Client: The site I am looking at has a glutamine flanked by two glycines on either side. It belongs to immunity protein Imm1 from Pedobacter, and my binder is a nanobody.

The target sequence is: MKLYFDHWNKNRDEGSEIEINSTNVNDIPSYLKRLNQKEFTQISINEKNSSLMIGGGNKSYVCTFIVGDNEQYFNLVNVKNNSNDDVEVVTGGQGGIFEQRIVVELPLALEAMQYYILNGEKKPELVWDED

The starting nanobody is: EVQLVESGGGLVQAGGFLRLSCELRGSTSSTKRIAWFRQAPGKEREFVAGMGLGPNYAEFVKGRFTISRDNAKSTVYLQMSSLKPEDTAIYFCARREYFFGGWSDDRVDYWGRGTQVTVSS

Folding the sequences together gives this model.
């Protein structure tokens, strides 16, 4: 299980990839918490056949579970905001357009990430919508 | 073998419209990896729009361009509106090496041949 994190310097992503193991697993939440929609805009946690991608930062995050050769995408739903109105969230170093209903706050993003690190799956108690 | 086939380029007057298409052939990978880049004469190739987690856009498009996809046709579209002479460039369809990578040209594993867009004043 590997963590990728971006680090933008103008138009270049100088980000890196690290292995997640028993010695660093407690430090992984810090990579999500430092996202700021500027130089740090996206992380992904990657397995052989699945990934969890989290983009944004500050108060706005988009969390997407990807499974099977990148064919199925599942977005974490913000059950407290069912608006289909668009909002801009910087992901992958570029402004992204997302419906507000799939833009979550840090506690929910952390919950999804921690479950994925432990289980390699979507947290079943959370609401996911296939893209 | 993977191929990216662009179409829809041409000559258009300022303020006009074009729709670019990119068909992904020889791969079962998601159209979510597909992006448009452009290169004007004497300039570096730059990101325009990508499918990614959601549609992502370079700042200079400012809501003038819309990216979309049709998974049944393995095709990504770039709807270009309010075109300016500054949009004159070769437009390249690109697939990034990894679906989790950032939107930079050094993360691309396959390029299309490009399609010329020329915007006259």
């Amino acid at each position: 299980m590997k963590l990728y994190f971006d680090h933008w310097n103008k138009n270049r992503d100088e980000g890196s990839e690290i292995e997640i193991n028993s010695t660093n697993v407690n430090d992984i939440p810090s990579y999500l918490k430092r996202l700021n929609q500027k130089e740090f805009t996206q992380i992904s946690i990657n397995e052989k056949n699945s990934s969890l991608m989290i983009g944004g930062g500050n108060k706005s995050y988009v969390c997407t579970f990807i499974v099977g050769d990148n064919e199925q995408y599942f977005n974490l739903v913000n059950v407290k905001n069912n608006s289909n109105d668009d909002v801009e969230v910087v992901t992958g170093g570029q402004g992204g357009i997302f419906e507000q209903r799939i833009v979550v706050e840090l506690p929910l993003a952390l919950e999804a990430m921690q479950y994925y690190i432990l289980n390699g799956e979507k947290k079943p108690e959370l609401v996911w919508d296939e893209d | 073998e993977v191929q990216l086939v662009e179409s829809g380029g041409g000559l258009v007057q300022a303020g006009g419209f074009l729709r670019l298409s990119c068909e992904l052939r020889g791969s079962t990978s998601s159209t979510k990896r597909i992006a448009w880049f452009r290169q004007a004469p004497g300039k570096e190739r730059e990101f325009v729009a990508g499918m990614g987690l959601g549609p992502n856009y370079a700042e200079f498009v400012k809501g003038r361009f819309t990216i979309s996809r049709d998974n049944a046709k393995s095709t990504v579209y770039l709807q270009m509106s309010s075109l300016k002479p500054e949009d004159t460039a070769i437009y390249f369809c690109a697939r990034r090496e990894y679906f989790f990578g950032g939107w930079s040209d050094d993360r691309v594993d396959y390029w299309g041949r490009g399609t010329q867009v020329t915007v006259s004043s």

Consultant: All structures and binding outcomes here come from computation, not measurement. Numbering is sequential along each chain, with no antibody scheme. Each mutant is compared with its parent, the best design so far.

Client: What does p.Trp103Asp do in CDR3?

Consultant: It is predicted to bind far worse. The tryptophan rests against that glutamine, target Gln94, whereas the mutant has no reliable binding pose. A small, charged side chain probably cannot replace the broad ring.

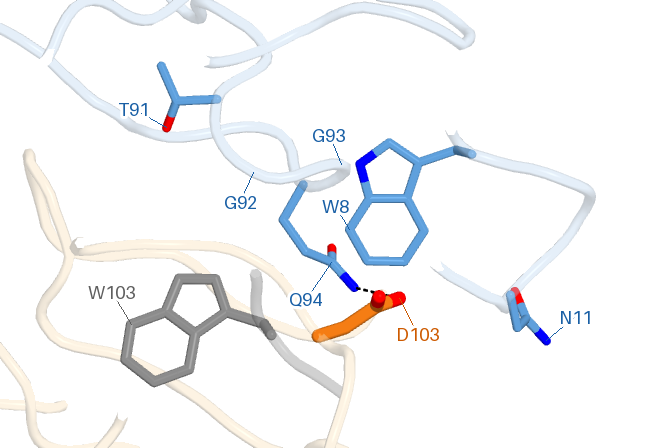
The p.Trp103Asp site, with the old side chain gray, the new one orange, and target residues including Trp8 and Gln94 blue. Here and below, any dashes link polar atoms that lie close in one sampled model; the text goes by what most predictions agree on, which may be fewer bonds.

Client: And p.Gly54Ala in CDR2?

Consultant: This mutant ranks far lower. Glycine only grazes target Ile97 and Phe98, while alanine presses against them and Gly96. Binder Pro55 loses its backbone hydrogen bond with target Ile97, and binder Leu53 and Asn56 lose contacts with target Thr91. The added methyl seems to disturb the loop's fit.

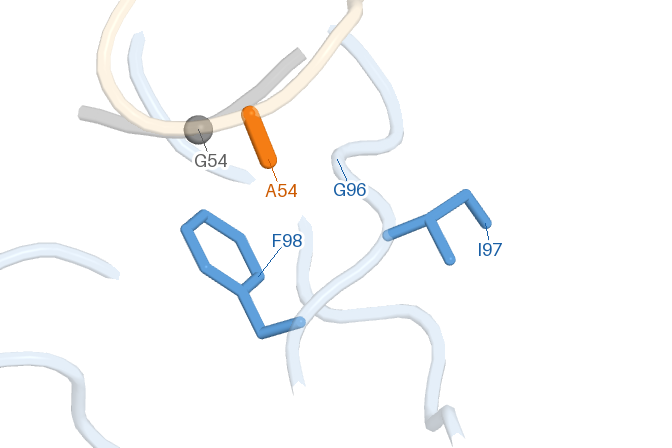
Mutation p.Gly54Ala beside target Gly96, Ile97 and Phe98.

Client: What about p.Ala58Glu, further along CDR2?

Consultant: It is a poorer predicted binder. Either side chain merely brushes target Gln94, and hydrogen bonds are gained elsewhere, so the contacts do not explain the decline.

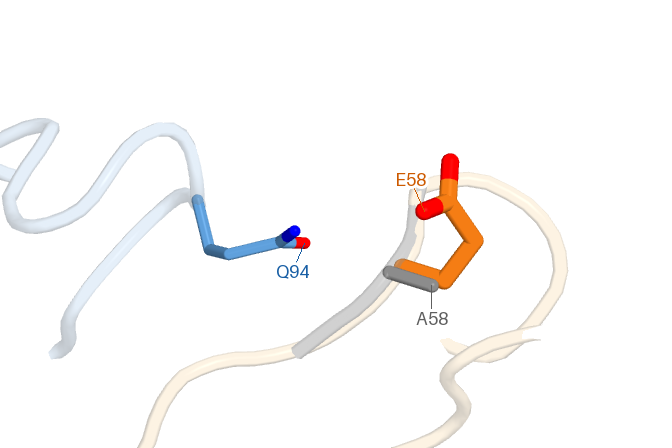
Mutation p.Ala58Glu near target Gln94.

Client: How does p.Phe100Glu in CDR3 fare?

Consultant: It is predicted to be neutral. Phenylalanine lies against target Tyr4, Ser44, Asn46 and Met53, and its backbone bonds to Gln42; glutamate only skims Tyr4. New contacts elsewhere may compensate, including a backbone hydrogen bond between binder Trp103 and target Gly92.

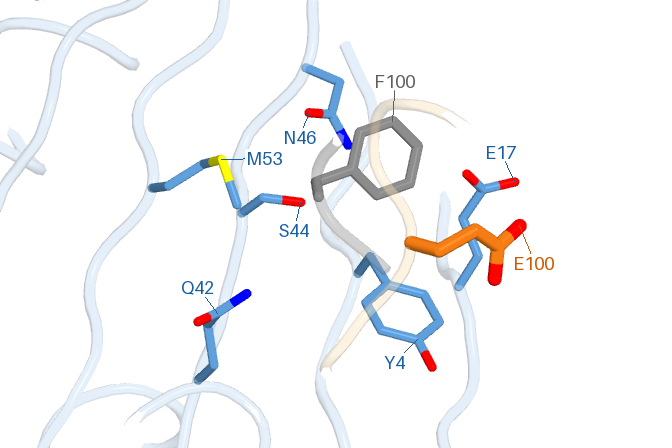
Mutation p.Phe100Glu with target Tyr4, Gln42, Ser44 and Met53.

Client: What happens with p.Ser30Val in CDR1?

Consultant: The ranking hardly moves. Serine sits at the fringe of target Asn70, Glu71 and Tyr73. Valine makes fuller contact with Glu71, but a nonpolar group probably gains little beside an acid.

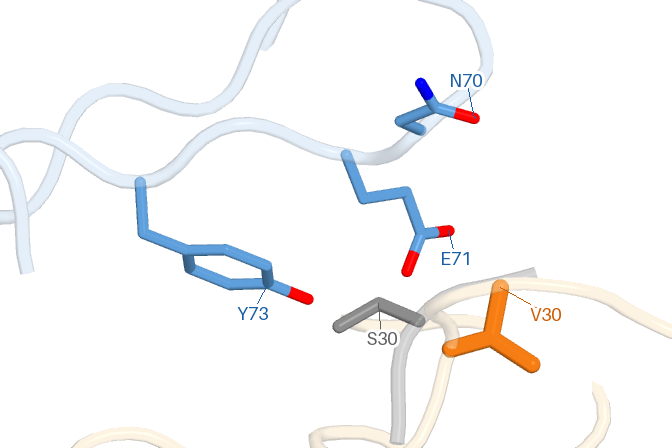
Mutation p.Ser30Val near target Asn70, Glu71 and Tyr73.

Client: And p.Phe99Thr in CDR3?

Consultant: It is about as likely to bind as the parent, by the model. The ring covers target Ser51, Met53 and Ile66, while the smaller, polar threonine meets Glu71 instead. A new salt bridge from binder Arg69 to target Asp131 may offset the lost packing.

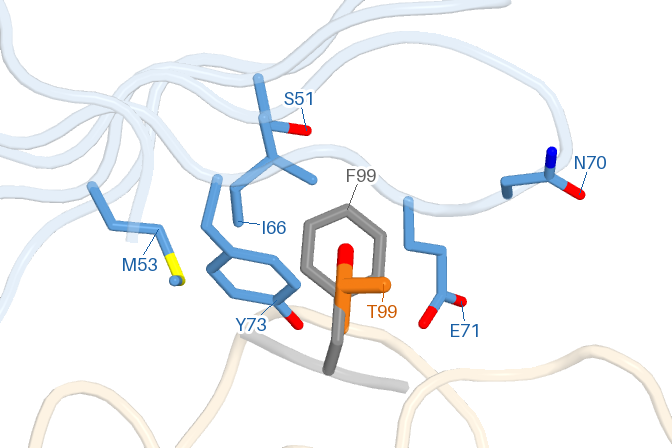
Mutation p.Phe99Thr with target Ser51, Met53, Ile66 and Glu71.

Client: What does p.Trp103His do?

Consultant: It is predicted to be strongly deleterious. The parent's contact with target Gln94 gives way to a complex that cannot be placed with confidence. Since aspartate behaves likewise, tryptophan's size and nonpolar surface may be what matters.

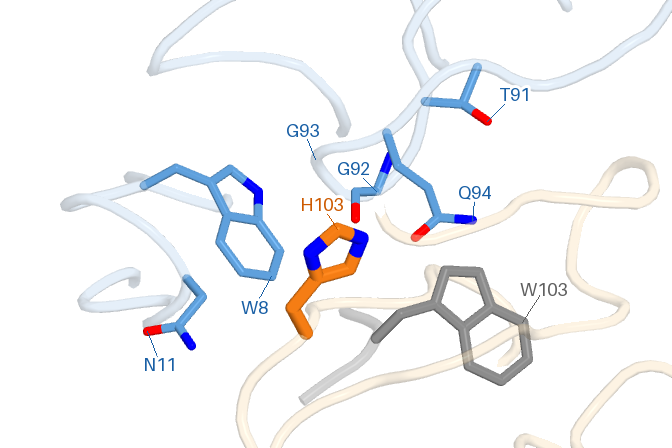
Mutation p.Trp103His with target Trp8, Gly92 and Gln94.

Client: How about p.Phe99Leu?

Consultant: It ranks lower. Leucine keeps the contact with target Ile66 but gives up Ser51 and Met53. Threonine loses those too without penalty, so lost packing alone cannot explain this.

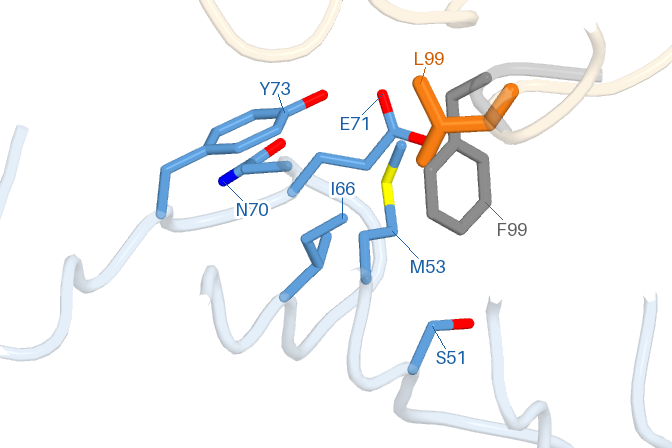
Mutation p.Phe99Leu with target Ser51, Met53 and Ile66.

Client: And p.Leu53Arg in CDR2?

Consultant: By the model, it is less likely to bind. Leucine nestles among target Met53, Thr64, Thr91 and Phe98. Arginine hydrogen-bonds to target Gln42 and the Val62 backbone but leaves Thr91 and Phe98, and binder Asn56 loses its bonds to target Thr91. This largely nonpolar patch seems ill suited to a long, charged side chain.

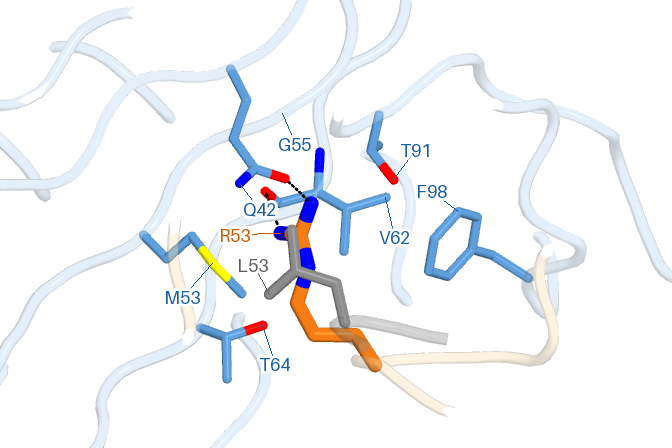
Mutation p.Leu53Arg among target Gln42, Met53, Val62, Thr64 and Phe98.

Client: What comes of p.Gly102Tyr in CDR3?

Consultant: It is a far poorer predicted binder. Glycine lightly contacts target Tyr4, Trp8, Asp13 and Gly92, and with tyrosine no dependable pose emerges. There may be no room for a ring, or the loop may need glycine's backbone freedom.

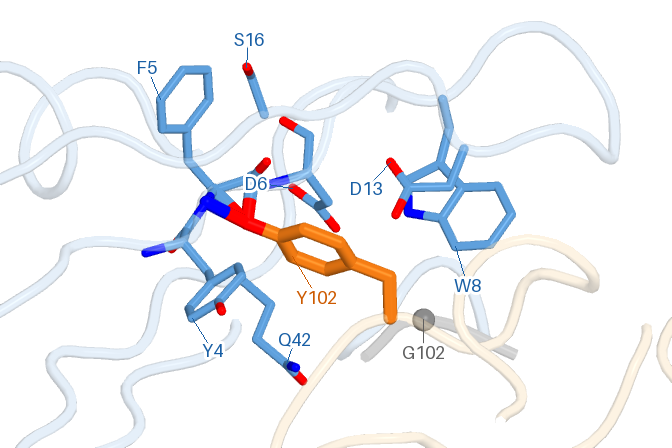
Mutation p.Gly102Tyr with target Tyr4, Trp8 and Asp13.

Client: And p.Ser104Trp in the same loop?

Consultant: It is predicted to bind worse. Serine sits snugly against target Trp8, whereas tryptophan only grazes Trp8, Asn11 and Arg12. Binder Tyr57 also loses its backbone hydrogen bond with target Gly95, suggesting that the bulk unsettles CDR2 too.

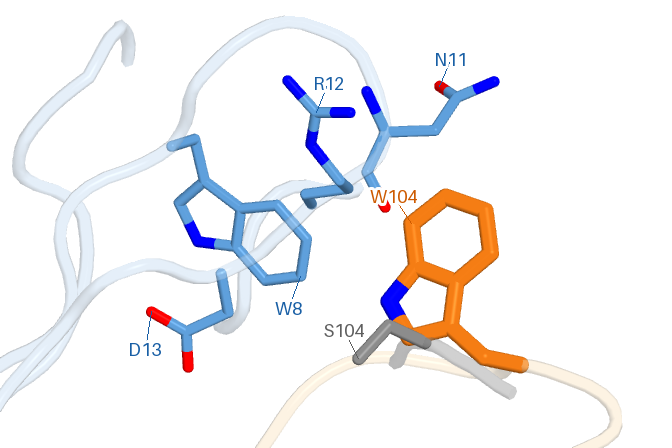
Mutation p.Ser104Trp near target Trp8, Asn11 and Arg12.

Client: What about p.Thr28His in CDR1?

Consultant: It ranks about level with the parent, which is still the starting nanobody. Neither side chain holds a lasting contact with the target, which probably explains the tolerance.

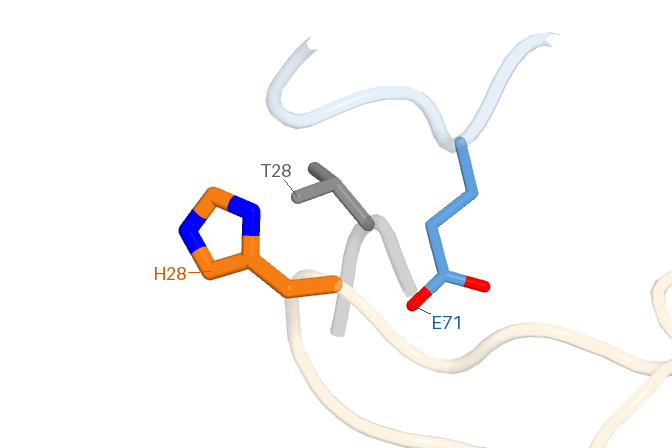
Mutation p.Thr28His with target Glu71.

Client: How does p.Asn56Tyr in CDR2 fare?

Consultant: It is predicted to bind better and becomes the parent. Asparagine hydrogen-bonds to the backbones of target Thr91 and Gln94. Tyrosine gives those bonds up, keeps one to the Thr91 side chain, and extends the packing from target Gln94 and Gly95 to Thr91, Gly96 and Phe98. Glycines leave a strand's backbone exposed, which plausibly suits a flat ring. Binder Trp103 also gains a backbone bond with target Gly92, although binder Leu53 loses some packing.

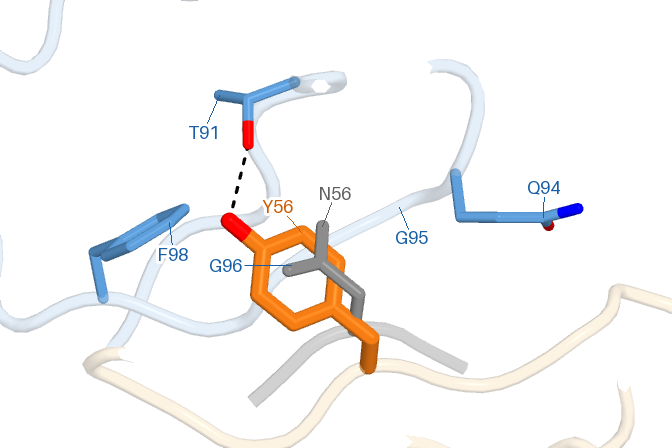
Mutation p.Asn56Tyr with target Thr91, Gln94, Gly95, Gly96 and Phe98.

Client: On that parent, what does p.Asp105Trp in CDR3 do?

Consultant: It ranks far lower. Aspartate forms a salt bridge with target Arg12, while tryptophan finds no stable partner. The pose shifts, and binder Arg33 loses its salt bridge with target Glu71. The acid may help orient the nanobody, though the added bulk could also be responsible.

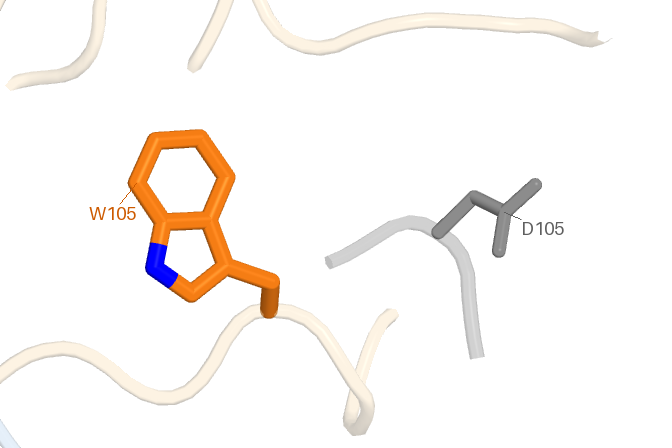
Mutation p.Asp105Trp, with the old binder laid onto the new pose.

Client: And p.Gly54Thr?

Consultant: It is much less likely to bind, by the model. Threonine turns glycine's light contact with target Ile97 and Phe98 into close packing and bonds to the Ile97 backbone, but binder Pro55 no longer rests on that isoleucine. As with alanine, a side chain here appears to gain contacts at its neighbor's expense.

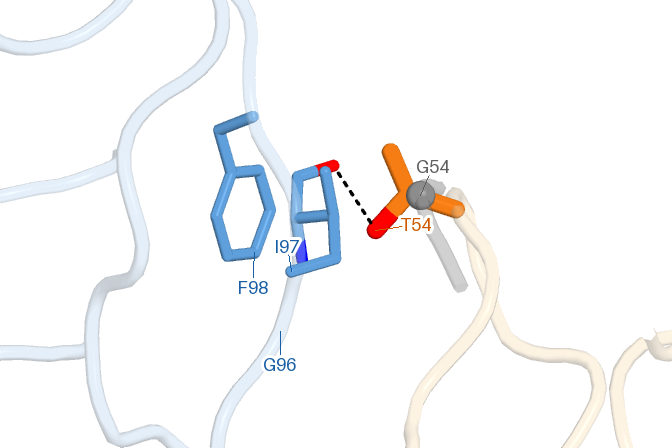
Mutation p.Gly54Thr beside target Gly96, Ile97 and Phe98.

Client: What about p.Pro55Ile next door?

Consultant: It is predicted to be beneficial and is carried forward. Isoleucine keeps the backbone hydrogen bond with target Ile97 but loses proline's packing there. Binder Leu53 regains target Met53, and framework Arg69 gains a salt bridge and a hydrogen bond with target Asp131, while binder Tyr56 stops leaning on target Thr91 and Phe98. Releasing proline's constraint may let the loop settle differently; the new side chain's own contacts do not explain the gain.

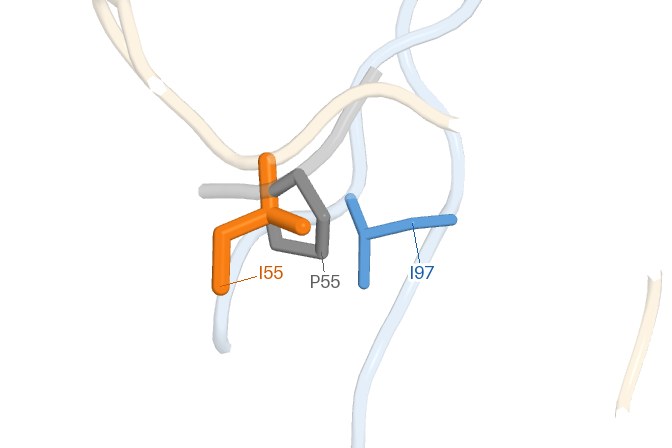
Mutation p.Pro55Ile beside target Ile97.

Client: And p.Tyr56Arg?

Consultant: This mutant is predicted to bind far worse. Arginine restores asparagine's bonds to the backbones of target Thr91 and Gln94, but loses the ring's contact with Gly95. Binder Arg69 also lets go of target Asp131. Taken together, the variants suggest that an aromatic face matters more here than extra hydrogen bonds.

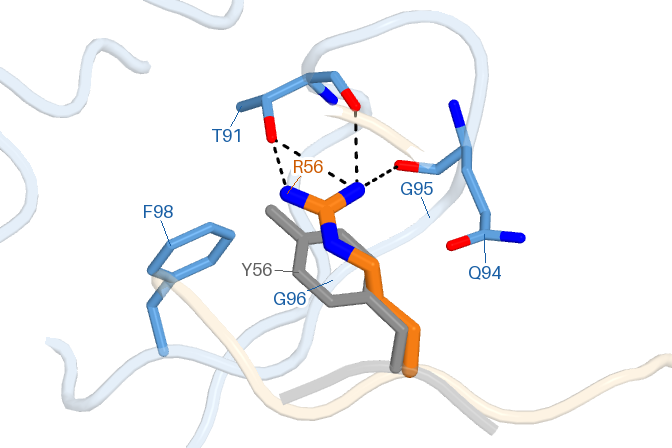
Mutation p.Tyr56Arg with target Thr91, Gln94, Gly95 and Gly96.

Client: Which design is best overall?

Consultant: It is p.Asn56Tyr + p.Pro55Ile, which ranks far higher than the start and has a confidently predicted interface.

Its sequence is: EVQLVESGGGLVQAGGFLRLSCELRGSTSSTKRIAWFRQAPGKEREFVAGMGLGIYYAEFVKGRFTISRDNAKSTVYLQMSSLKPEDTAIYFCARREYFFGGWSDDRVDYWGRGTQVTVSS

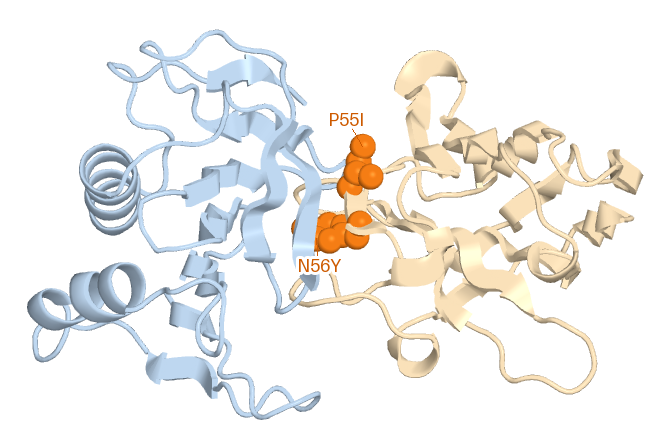
The final complex, with the target pale blue, the binder pale orange, and the side chains from p.Asn56Tyr + p.Pro55Ile as orange spheres.

Client: So what does this target want from a binder?

Consultant: The predictions favor a CDR2 that fits closely along the target stretch from Thr91 to Phe98. In the binder, that means nonpolar Leu53, no side chain at Gly54, isoleucine over proline at 55 with its backbone bonded to target Ile97, and aromatic Tyr56 over the target's glycines.

In CDR3 they favor tiny Gly102, large Trp103 by target Gln94, small Ser104 and acidic Asp105. Binder Phe99 and Phe100 cover the surface around target Met53, yet each tolerates a polar replacement in the starting design, though leucine at 99 ranks lower. Binder Lys32 and Arg69 pair with target Asp131, and binder Arg33 with target Glu71, but no mutant tests these directly. Binder positions 28 and 30 appear permissive.

The predictions argue against arginine at binder positions 53 or 56, glutamate at 58, a smaller residue at 103, and added bulk at 54, 102, 104 or 105.